# Mutations at the interface of a minibinder with Immunity protein 35

The target is Immunity protein 35 from Flavobacteriales.

Target sequence: MKEQALIEQVENYLLDSDTNFVKNSVRYVGVRENHVISNEKPKDYYFLNYDAVADENNQYSTQSYFVLIDKISKKISYILGPQSLEKIEDTE

Starting binder sequence: MTKEQKEVKKRYLKLVNQLLNFEGDFQSYKTAVEIDFEVLVKKGYISKKDLKNFKKLIDKIEKYINQ

Predicted complex (target, then binder):
Amino acid sequence: MKEQALIEQVENYLLDSDTNFVKNSVRYVGVRENHVISNEKPKDYYFLNYDAVADENNQYSTQSYFVLIDKISKKISYILGPQSLEKIEDTE
Amino acid sequence: MTKEQKEVKKRYLKLVNQLLNFEGDFQSYKTAVEIDFEVLVKKGYISKKDLKNFKKLIDKIEKYINQ
Repeated sequence: MKEQALIEQVENYLLDSDTNFVKNSVRYVGVRENHVISNEKPKDYYFLNYDAVADENNQYSTQSYFVLIDKISKKISYILGPQSLEKIEDTE
Repeated sequence: MTKEQKEVKKRYLKLVNQLLNFEGDFQSYKTAVEIDFEVLVKKGYISKKDLKNFKKLIDKIEKYINQ
């Protein structure tokens, strides 16, 4: 398991999506096996966290998000924020 | 209190405060927060008693927002 590779994957995703995240805030949290989310089949996920700017006029106002990466496919599956759950859909 | 313990406590308070104003999938976010805290216990930044107290507070918040 390479925590830095997972961190870089999340950083690249955030950059590609133009998310205003706090640089160097992406961190590895851990792994949870047989995790159930959104009424879907249990899967193993890596959990990561990042902070994002909540107000473009106040860059000190941030909110924390969690990123779930499917351990088998290695793809980002969900982003959990304090105001939303976003399922990341993948075309194959 | 060490600098690392102080930073961990700030993160805890931030995450708890976000739950007070939560408007999304509370259960999924709560679970992720609890996983984060369990890791902090494993690394020695917080105690198992602290984790128990944090979970109780989160449960009280959950009951409050679901009234």

All structures are computer models, and the effects on binding are predicted from their interfaces rather than measured.

## The two binder helices and their connecting loop

The first variant changes binder serine 28 to leucine and glutamate 38 to leucine, and it ranks worse than the starting design, which remains the reference. In helix 2, Ser28 only grazes target Ile37, Leu80 and Leu85, while Glu38 forms a salt bridge with target Arg32. Leucine cannot keep that charge pair, a possible cost, although the variant has no reliable pose to confirm it.

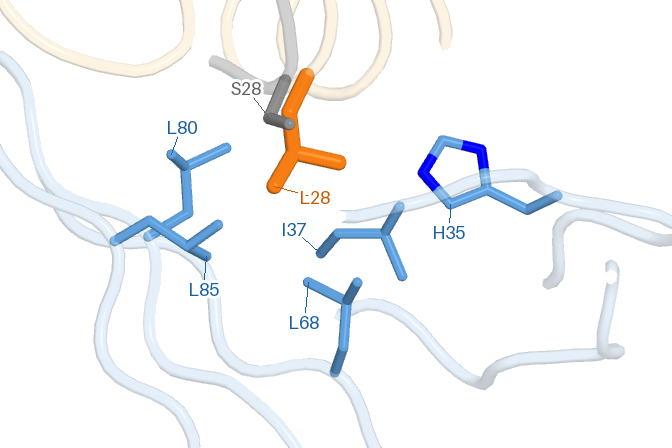
Serine 28 to leucine near target Ile37, Leu80 and Leu85, with the old side chain gray, the new one orange and target residues blue. Each close-up shows one of several predicted models, with close polar atoms joined by dashes; the text counts only contacts that most of the models share.

With lysine 14 to leucine and phenylalanine 22 to leucine, predicted affinity falls. Lys14 in helix 1 pairs with target Asp51, hydrogen bonds to target Thr62 and lies against target Gln63, and Phe22 in the loop rests on target Pro82. The new contacts are uncertain, but leucine can supply neither of the lysine's polar interactions.

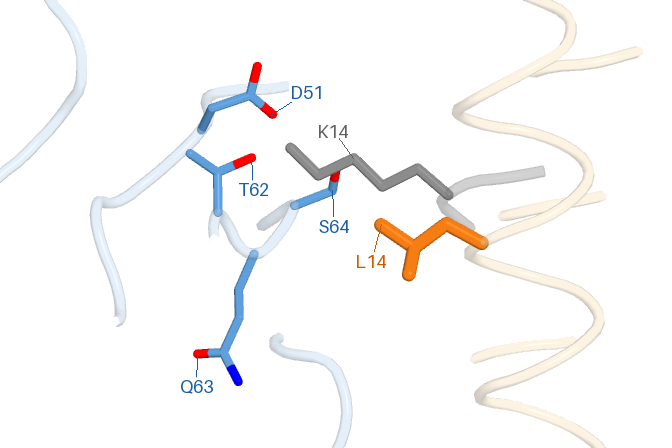
Lysine 14 to leucine, with target Asp51, Thr62 and Gln63.

Changing arginine 11 to serine and valine 39 to lysine weakens the modelled interaction. Arg11 in helix 1 lies against the like-charged target Arg27, and Val39 in helix 2 brushes target Val29. Removing a repulsion might be expected to help, so the old contacts do not explain the result, and the new ones are unresolved.

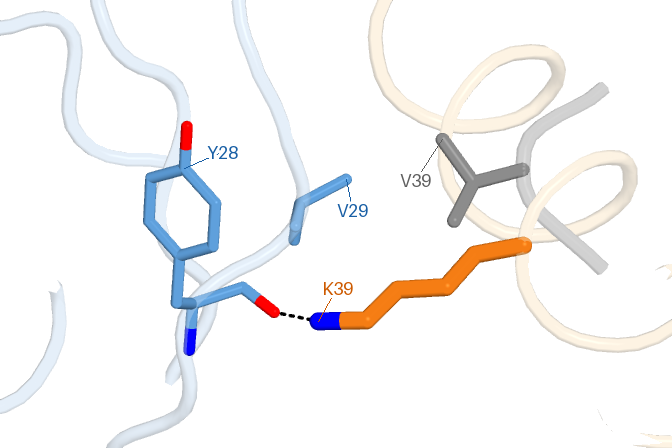
Valine 39 to lysine, beside target Tyr28 and Val29.

Glutamine 18 to phenylalanine, combined with glutamate 23 to methionine, has a negative predicted effect. Gln18 in helix 1 contacts target Gln63 and Ser64 and hydrogen bonds to the latter's backbone, while loop residue Glu23 bonds backbone to backbone with target Pro82. The variant cannot be placed confidently, but the aromatic ring's inability to replace the glutamine's hydrogen bond may contribute.

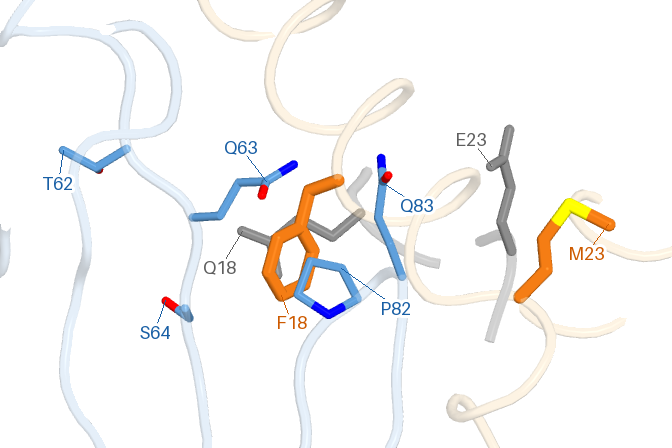
Glutamine 18 to phenylalanine and glutamate 23 to methionine, overlaid on the reference pose near target Gln63, Ser64 and Pro82.

Alanine 32 to leucine with isoleucine 35 to tyrosine leaves predicted affinity about unchanged, and neither mutation is kept. In helix 2, Ala32 sits against target Phe47 and Phe66, and Ile35 against target Arg32 and Phe47. No dependable pose shows how the larger side chains fit, and they could be individually neutral or offset each other.

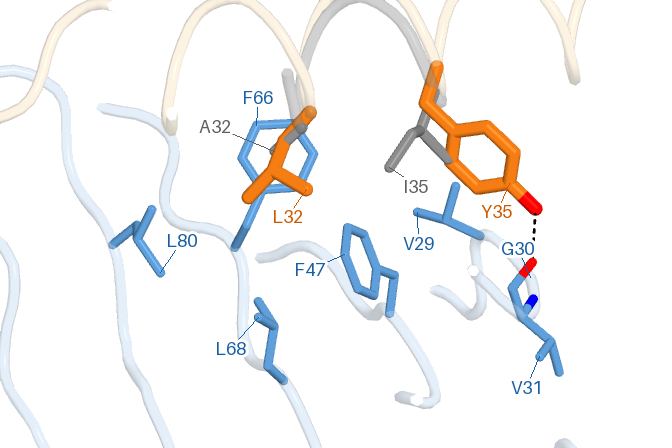
Alanine 32 to leucine and isoleucine 35 to tyrosine, with target Val29, Phe47 and Phe66.

The pair valine 33 to methionine and aspartate 36 to proline is predicted to destabilize the complex. Both original residues touch target Phe66, and Asp36 also contacts target Val29 and forms a salt bridge with target Arg27. Proline removes the charge and tends to disrupt helices, a plausible explanation although the new geometry is uncertain.

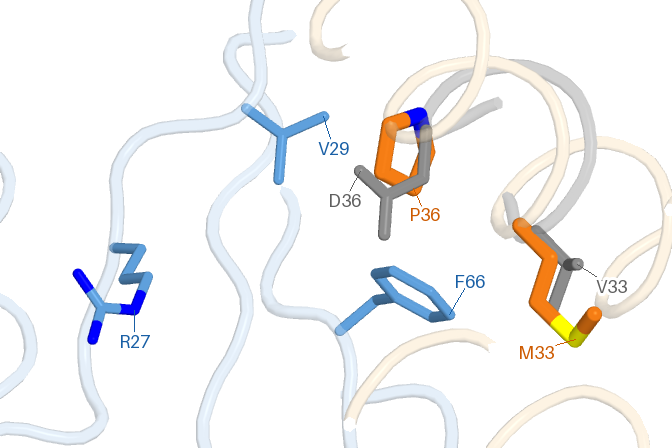
Valine 33 to methionine and aspartate 36 to proline, with target Arg27, Val29 and Phe66.

A variant carrying leucine 15 to arginine and serine 28 to valine ranks worse. Leu15 in helix 1 makes only marginal contact with target Ser64, as Ser28 does with the target's Ile37, Leu80 and Leu85 patch. These light contacts offer no clear cause, and the variant has no trustworthy pose.

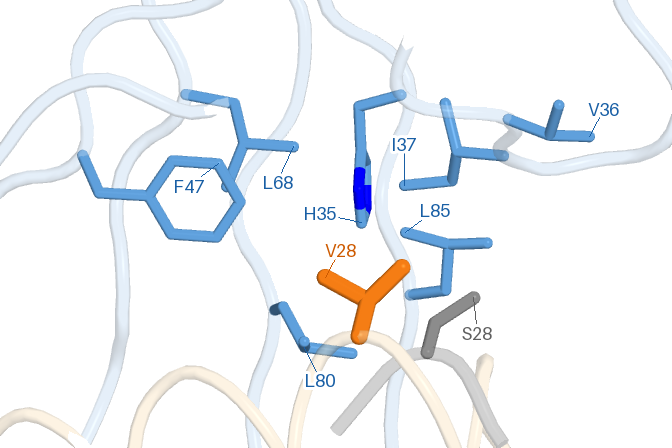
Serine 28 to valine, among target Ile37, Leu80 and Leu85.

On mutating arginine 11 to tyrosine and serine 28 to phenylalanine, predicted affinity falls. The positive charge beside target Arg27 is gone, but the new contacts cannot be established. Leucine, valine and phenylalanine at binder position 28 all appear in poorer variants, which may mean that room beside the target's hydrophobic patch is limited, though each comes with a second mutation.

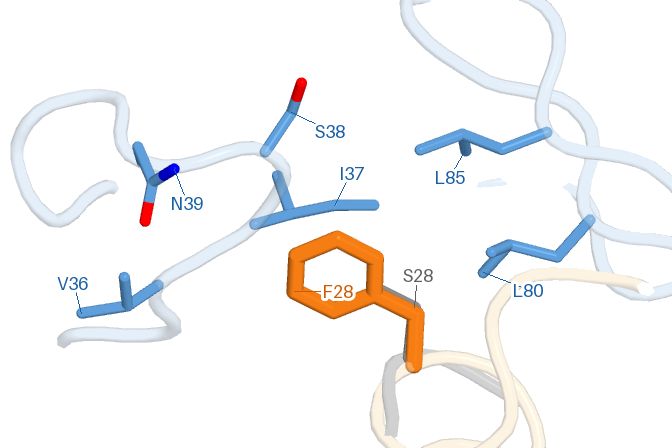
Serine 28 to phenylalanine, near target Ile37, Leu80 and Leu85.

## Helix 2 and the target's strands

With threonine 31 to serine and isoleucine 35 to phenylalanine, predicted affinity rises, and this variant becomes the reference. Thr31 scarcely reaches target His35, whereas Ser31 hydrogen bonds to target Arg32, both through its side chain and by a backbone bond. Phe35 keeps the contacts with target Arg32 and Phe47 and extends along the target strand over Val29, Gly30 and Val31.

Elsewhere, binder Glu23 gains contact with target Gln83, and binder Glu38 loses its salt bridge. The new hydrogen bonds and wider nonpolar coverage probably outweigh that loss, but the two mutations' contributions cannot be separated.

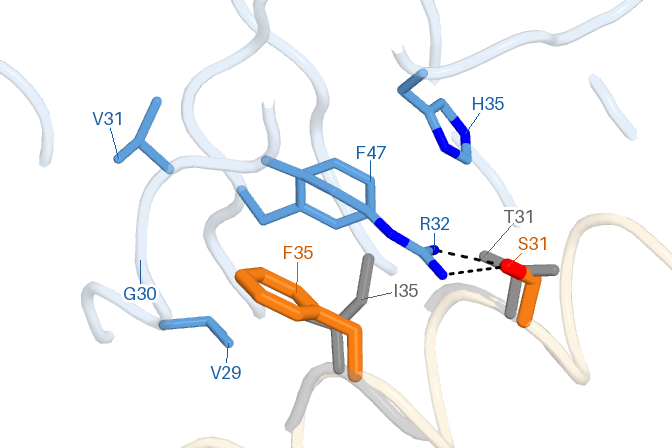
Threonine 31 to serine and isoleucine 35 to phenylalanine, with target Val29 through Arg32, His35 and Phe47.

Introducing glutamate 23 to tyrosine and aspartate 36 to tyrosine into this reference makes the modelled interaction weaker. Tyr23 still touches target Gln83 but lacks the backbone bond to target Pro82. Tyr36 stays on target Val29 and Phe66 without the salt bridge to target Arg27. New packing of binder Leu15 against target Ser64 and Phe66 apparently fails to compensate.

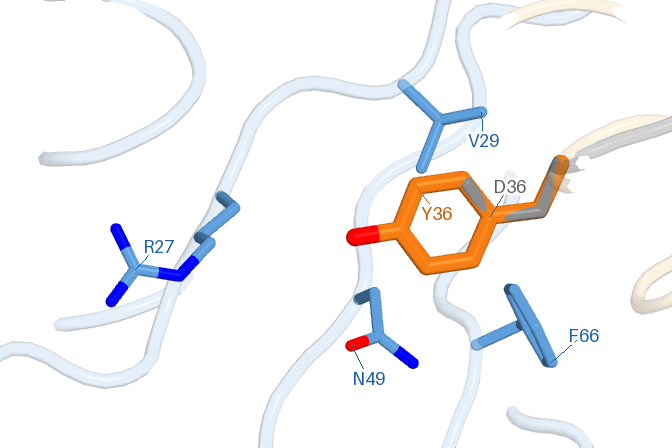
Aspartate 36 to tyrosine, with target Arg27, Val29 and Phe66.

For phenylalanine 22 to methionine together with alanine 32 to leucine, the predicted effect is negative. Met22 retains contact with target Pro82, and Leu32 reaches target Leu80 in addition to Phe47 and Phe66, while binder Lys14 loses packing against target Thr62. Methionine may cover the proline less well than a flat ring does, or leucine may shift the helix.

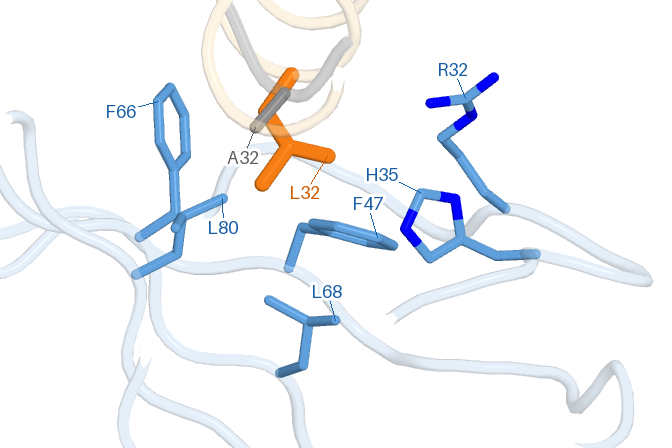
Alanine 32 to leucine, facing target Phe47, Phe66 and Leu80.

Alanine 32 to glycine plus aspartate 36 to isoleucine ranks worse. Without the methyl group, Gly32 hardly meets target Phe47 and Phe66, and Ile36 keeps the contacts with target Val29 and Phe66 but gives up the salt bridge. Binder Arg11 gains a hydrogen bond to target Asn49, and binder Ser28 settles against target Leu80. Lost packing, lost charge and glycine's low helix propensity could each outweigh these gains.

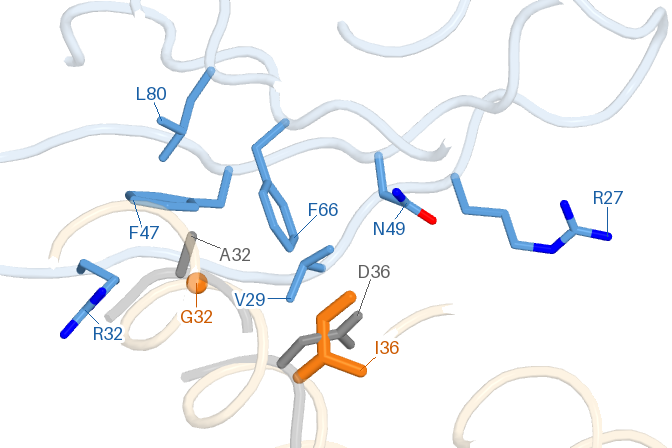
Alanine 32 to glycine and aspartate 36 to isoleucine, with target Arg27, Val29, Phe47 and Phe66.

Changing tyrosine 29 to phenylalanine and tyrosine 45 to leucine has an essentially neutral predicted effect, so the reference stands. Phe29 preserves the ring's contacts with target Phe66, Leu80, Gly81 and Pro82 but loses the hydrogen bond to the backbone of target Ser64. Binder position 45 has no persistent target contact either way, and binder Ser28 gains contact with target Leu80. The Tyr29 hydroxyl seems dispensable in this background.

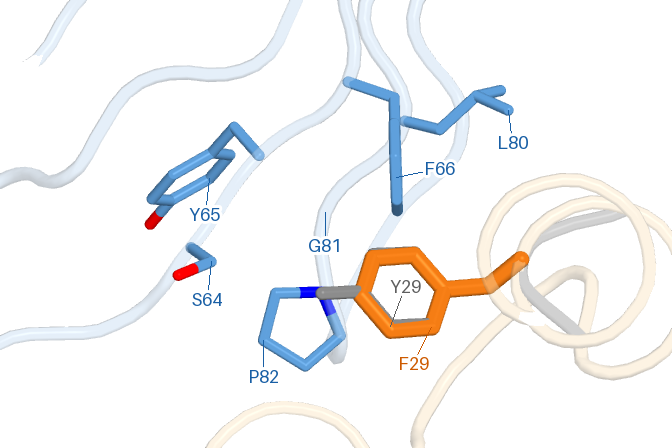
Tyrosine 29 to phenylalanine, with target Ser64, Phe66, Leu80 and Pro82.

## The connecting loop and the flanking helical faces

Glutamate 23 to tyrosine, now paired with valine 33 to leucine, lowers predicted affinity. In the reference, Glu23 meets target Pro82 and Gln83, and Val33 lies on target Phe66. The variant's pose is uncertain, but Tyr23 may again lack the backbone bond to target Pro82.

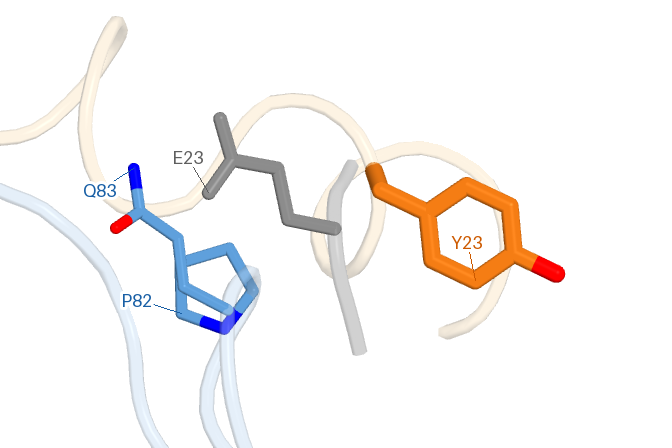
Glutamate 23 to tyrosine, overlaid on the reference pose beside target Pro82 and Gln83.

The variant with arginine 11 to tryptophan and aspartate 25 to isoleucine ranks far worse. Arg11 neighbors target Arg27, and Asp25 in the loop rests against target Leu85. No reliable pose emerges, and these contacts alone do not explain so large a drop. One possibility is that aspartate, common just before helices, helps shape the binder's loop.

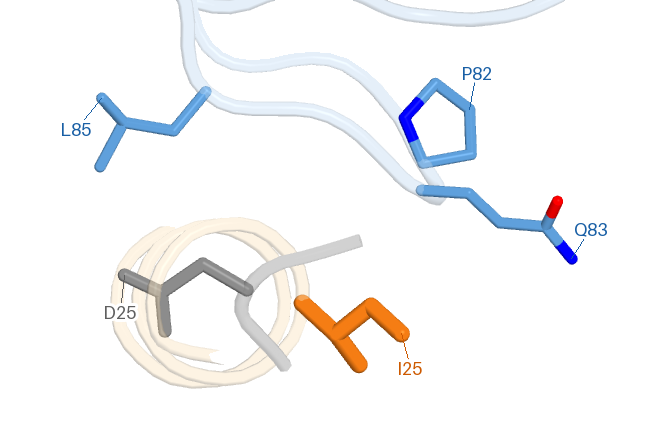
Aspartate 25 to isoleucine, near target Pro82, Gln83 and Leu85.

With aspartate 25 to threonine and valine 33 to alanine, the modelled interaction gets much weaker. Alanine offers less surface than valine to target Phe66, and the residue touching target Leu85 is again replaced. The new contacts are unknown, but two large drops involving binder Asp25 suggest that it matters, without isolating it.

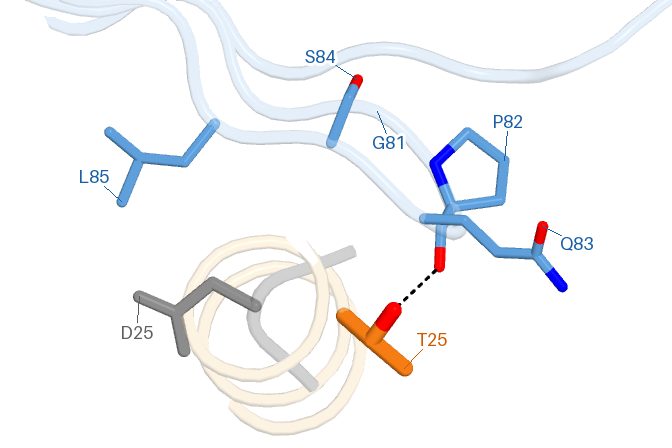
Aspartate 25 to threonine, alongside target Gly81 through Leu85.

Glutamine 18 to aspartate and alanine 32 to tyrosine are together predicted to destabilize the complex severely. Aspartate is shorter than glutamine and may not maintain the bond to the backbone of target Ser64. Tyrosine may be too bulky for the place alanine fills against target Phe47 and Phe66. Both explanations are tentative because the variant cannot be positioned with confidence.

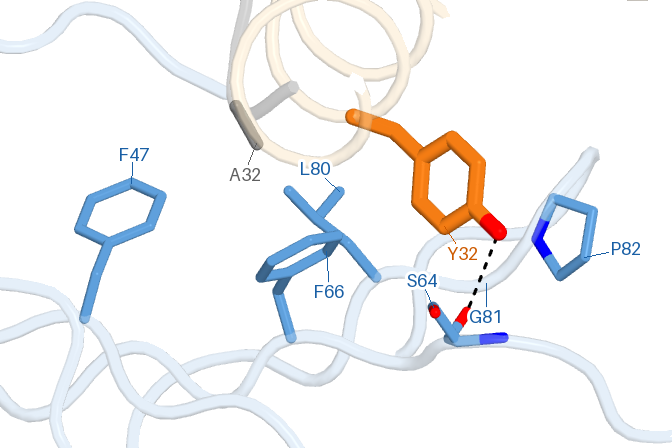
Alanine 32 to tyrosine, with target Phe47, Phe66 and Leu80.

On changing phenylalanine 35 to leucine and aspartate 36 to glutamate, predicted affinity rises sharply, and both mutations enter the reference. Leu35 covers the same target residues as the ring, Val29 through Arg32 and Phe47. Glu36 touches target Val29 but no longer pairs with target Arg27 or contacts target Phe66.

Binder Arg11 leaves target Arg27 to form a salt bridge with target Asp51 and a hydrogen bond to target Ser64. Binder Ser28 gains packing against target Leu80, while binder Lys14 and Tyr29 lose theirs against target Thr62 and Pro82, respectively. Exchanging a repulsion for a charge pair plausibly explains much of the gain, which cannot be assigned to either mutation alone.

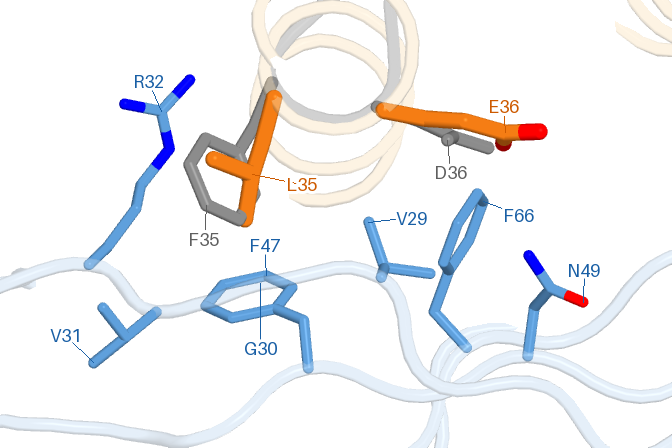
Phenylalanine 35 to leucine and aspartate 36 to glutamate, with target Val29 through Arg32, Phe47 and Phe66.

Against this reference, glutamate 23 to lysine with tyrosine 29 to phenylalanine has a strongly negative predicted effect. Lys23 keeps the backbone bond to target Pro82 but loses contact with target Gln83. Phe29 loses the bond to target Ser64 and the contact with target Leu80, although it and binder Gln18 now touch target Pro82. Since Phe29 is tolerated in the earlier background, either the charge reversal is costly or the hydroxyl may matter more here.

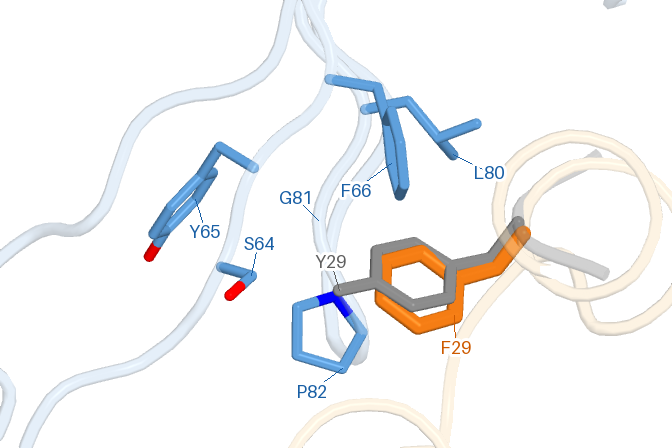
Tyrosine 29 to phenylalanine, near target Ser64, Phe66, Leu80 and Pro82.

## The complete interface

The best design carries threonine 31 to serine, isoleucine 35 to leucine and aspartate 36 to glutamate. It ranks far better than the start, and its confidently modelled interface again includes the salt bridge between binder Glu38 and target Arg32.

Final binder sequence: MTKEQKEVKKRYLKLVNQLLNFEGDFQSYKSAVELEFEVLVKKGYISKKDLKNFKKLIDKIEKYINQ

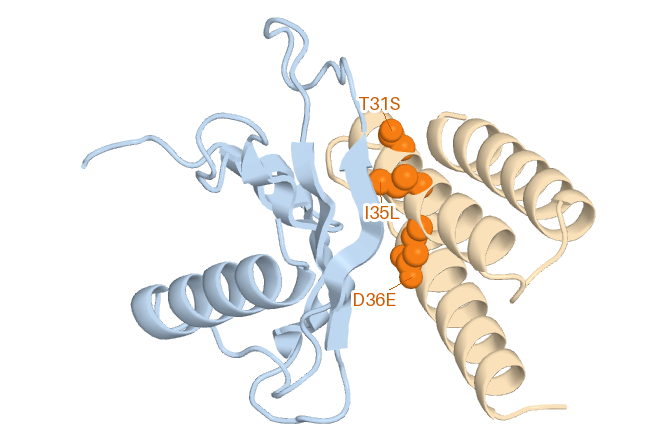
The final complex, with the target pale blue, the binder pale orange and side chains that differ from the start as orange spheres.

The predictions favor a binder helix that covers target Val29, Phe47, Phe66 and Leu80 with well-sized side chains: an aromatic ring at 29, preferably tyrosine, a small alanine at 32, valine at 33 and leucine at 35. Beside these, they favor serine at 28 and glutamate at 36, with Ser31 and Glu38 as polar partners for target Arg32.

On binder helix 1, the favored arrangement pairs positively charged Arg11 and Lys14 with target Asp51 and places the Gln18 amide at the backbone of target Ser64. In the binder loop, Phe22 and the backbones of Glu23 and Gly24 hold target Pro82, while Asp25 lies against target Leu85.

Because every variant carries two mutations, warnings about single positions are inferences. The predictions disfavor larger hydrophobic residues at binder position 28, glycine or tyrosine at 32, proline or hydrophobic residues at 36, and the tested replacements of Gln18, Glu23 and Asp25. Overall, they favor a modest, well-fitted hydrophobic patch surrounded by matched charges and hydrogen bonds.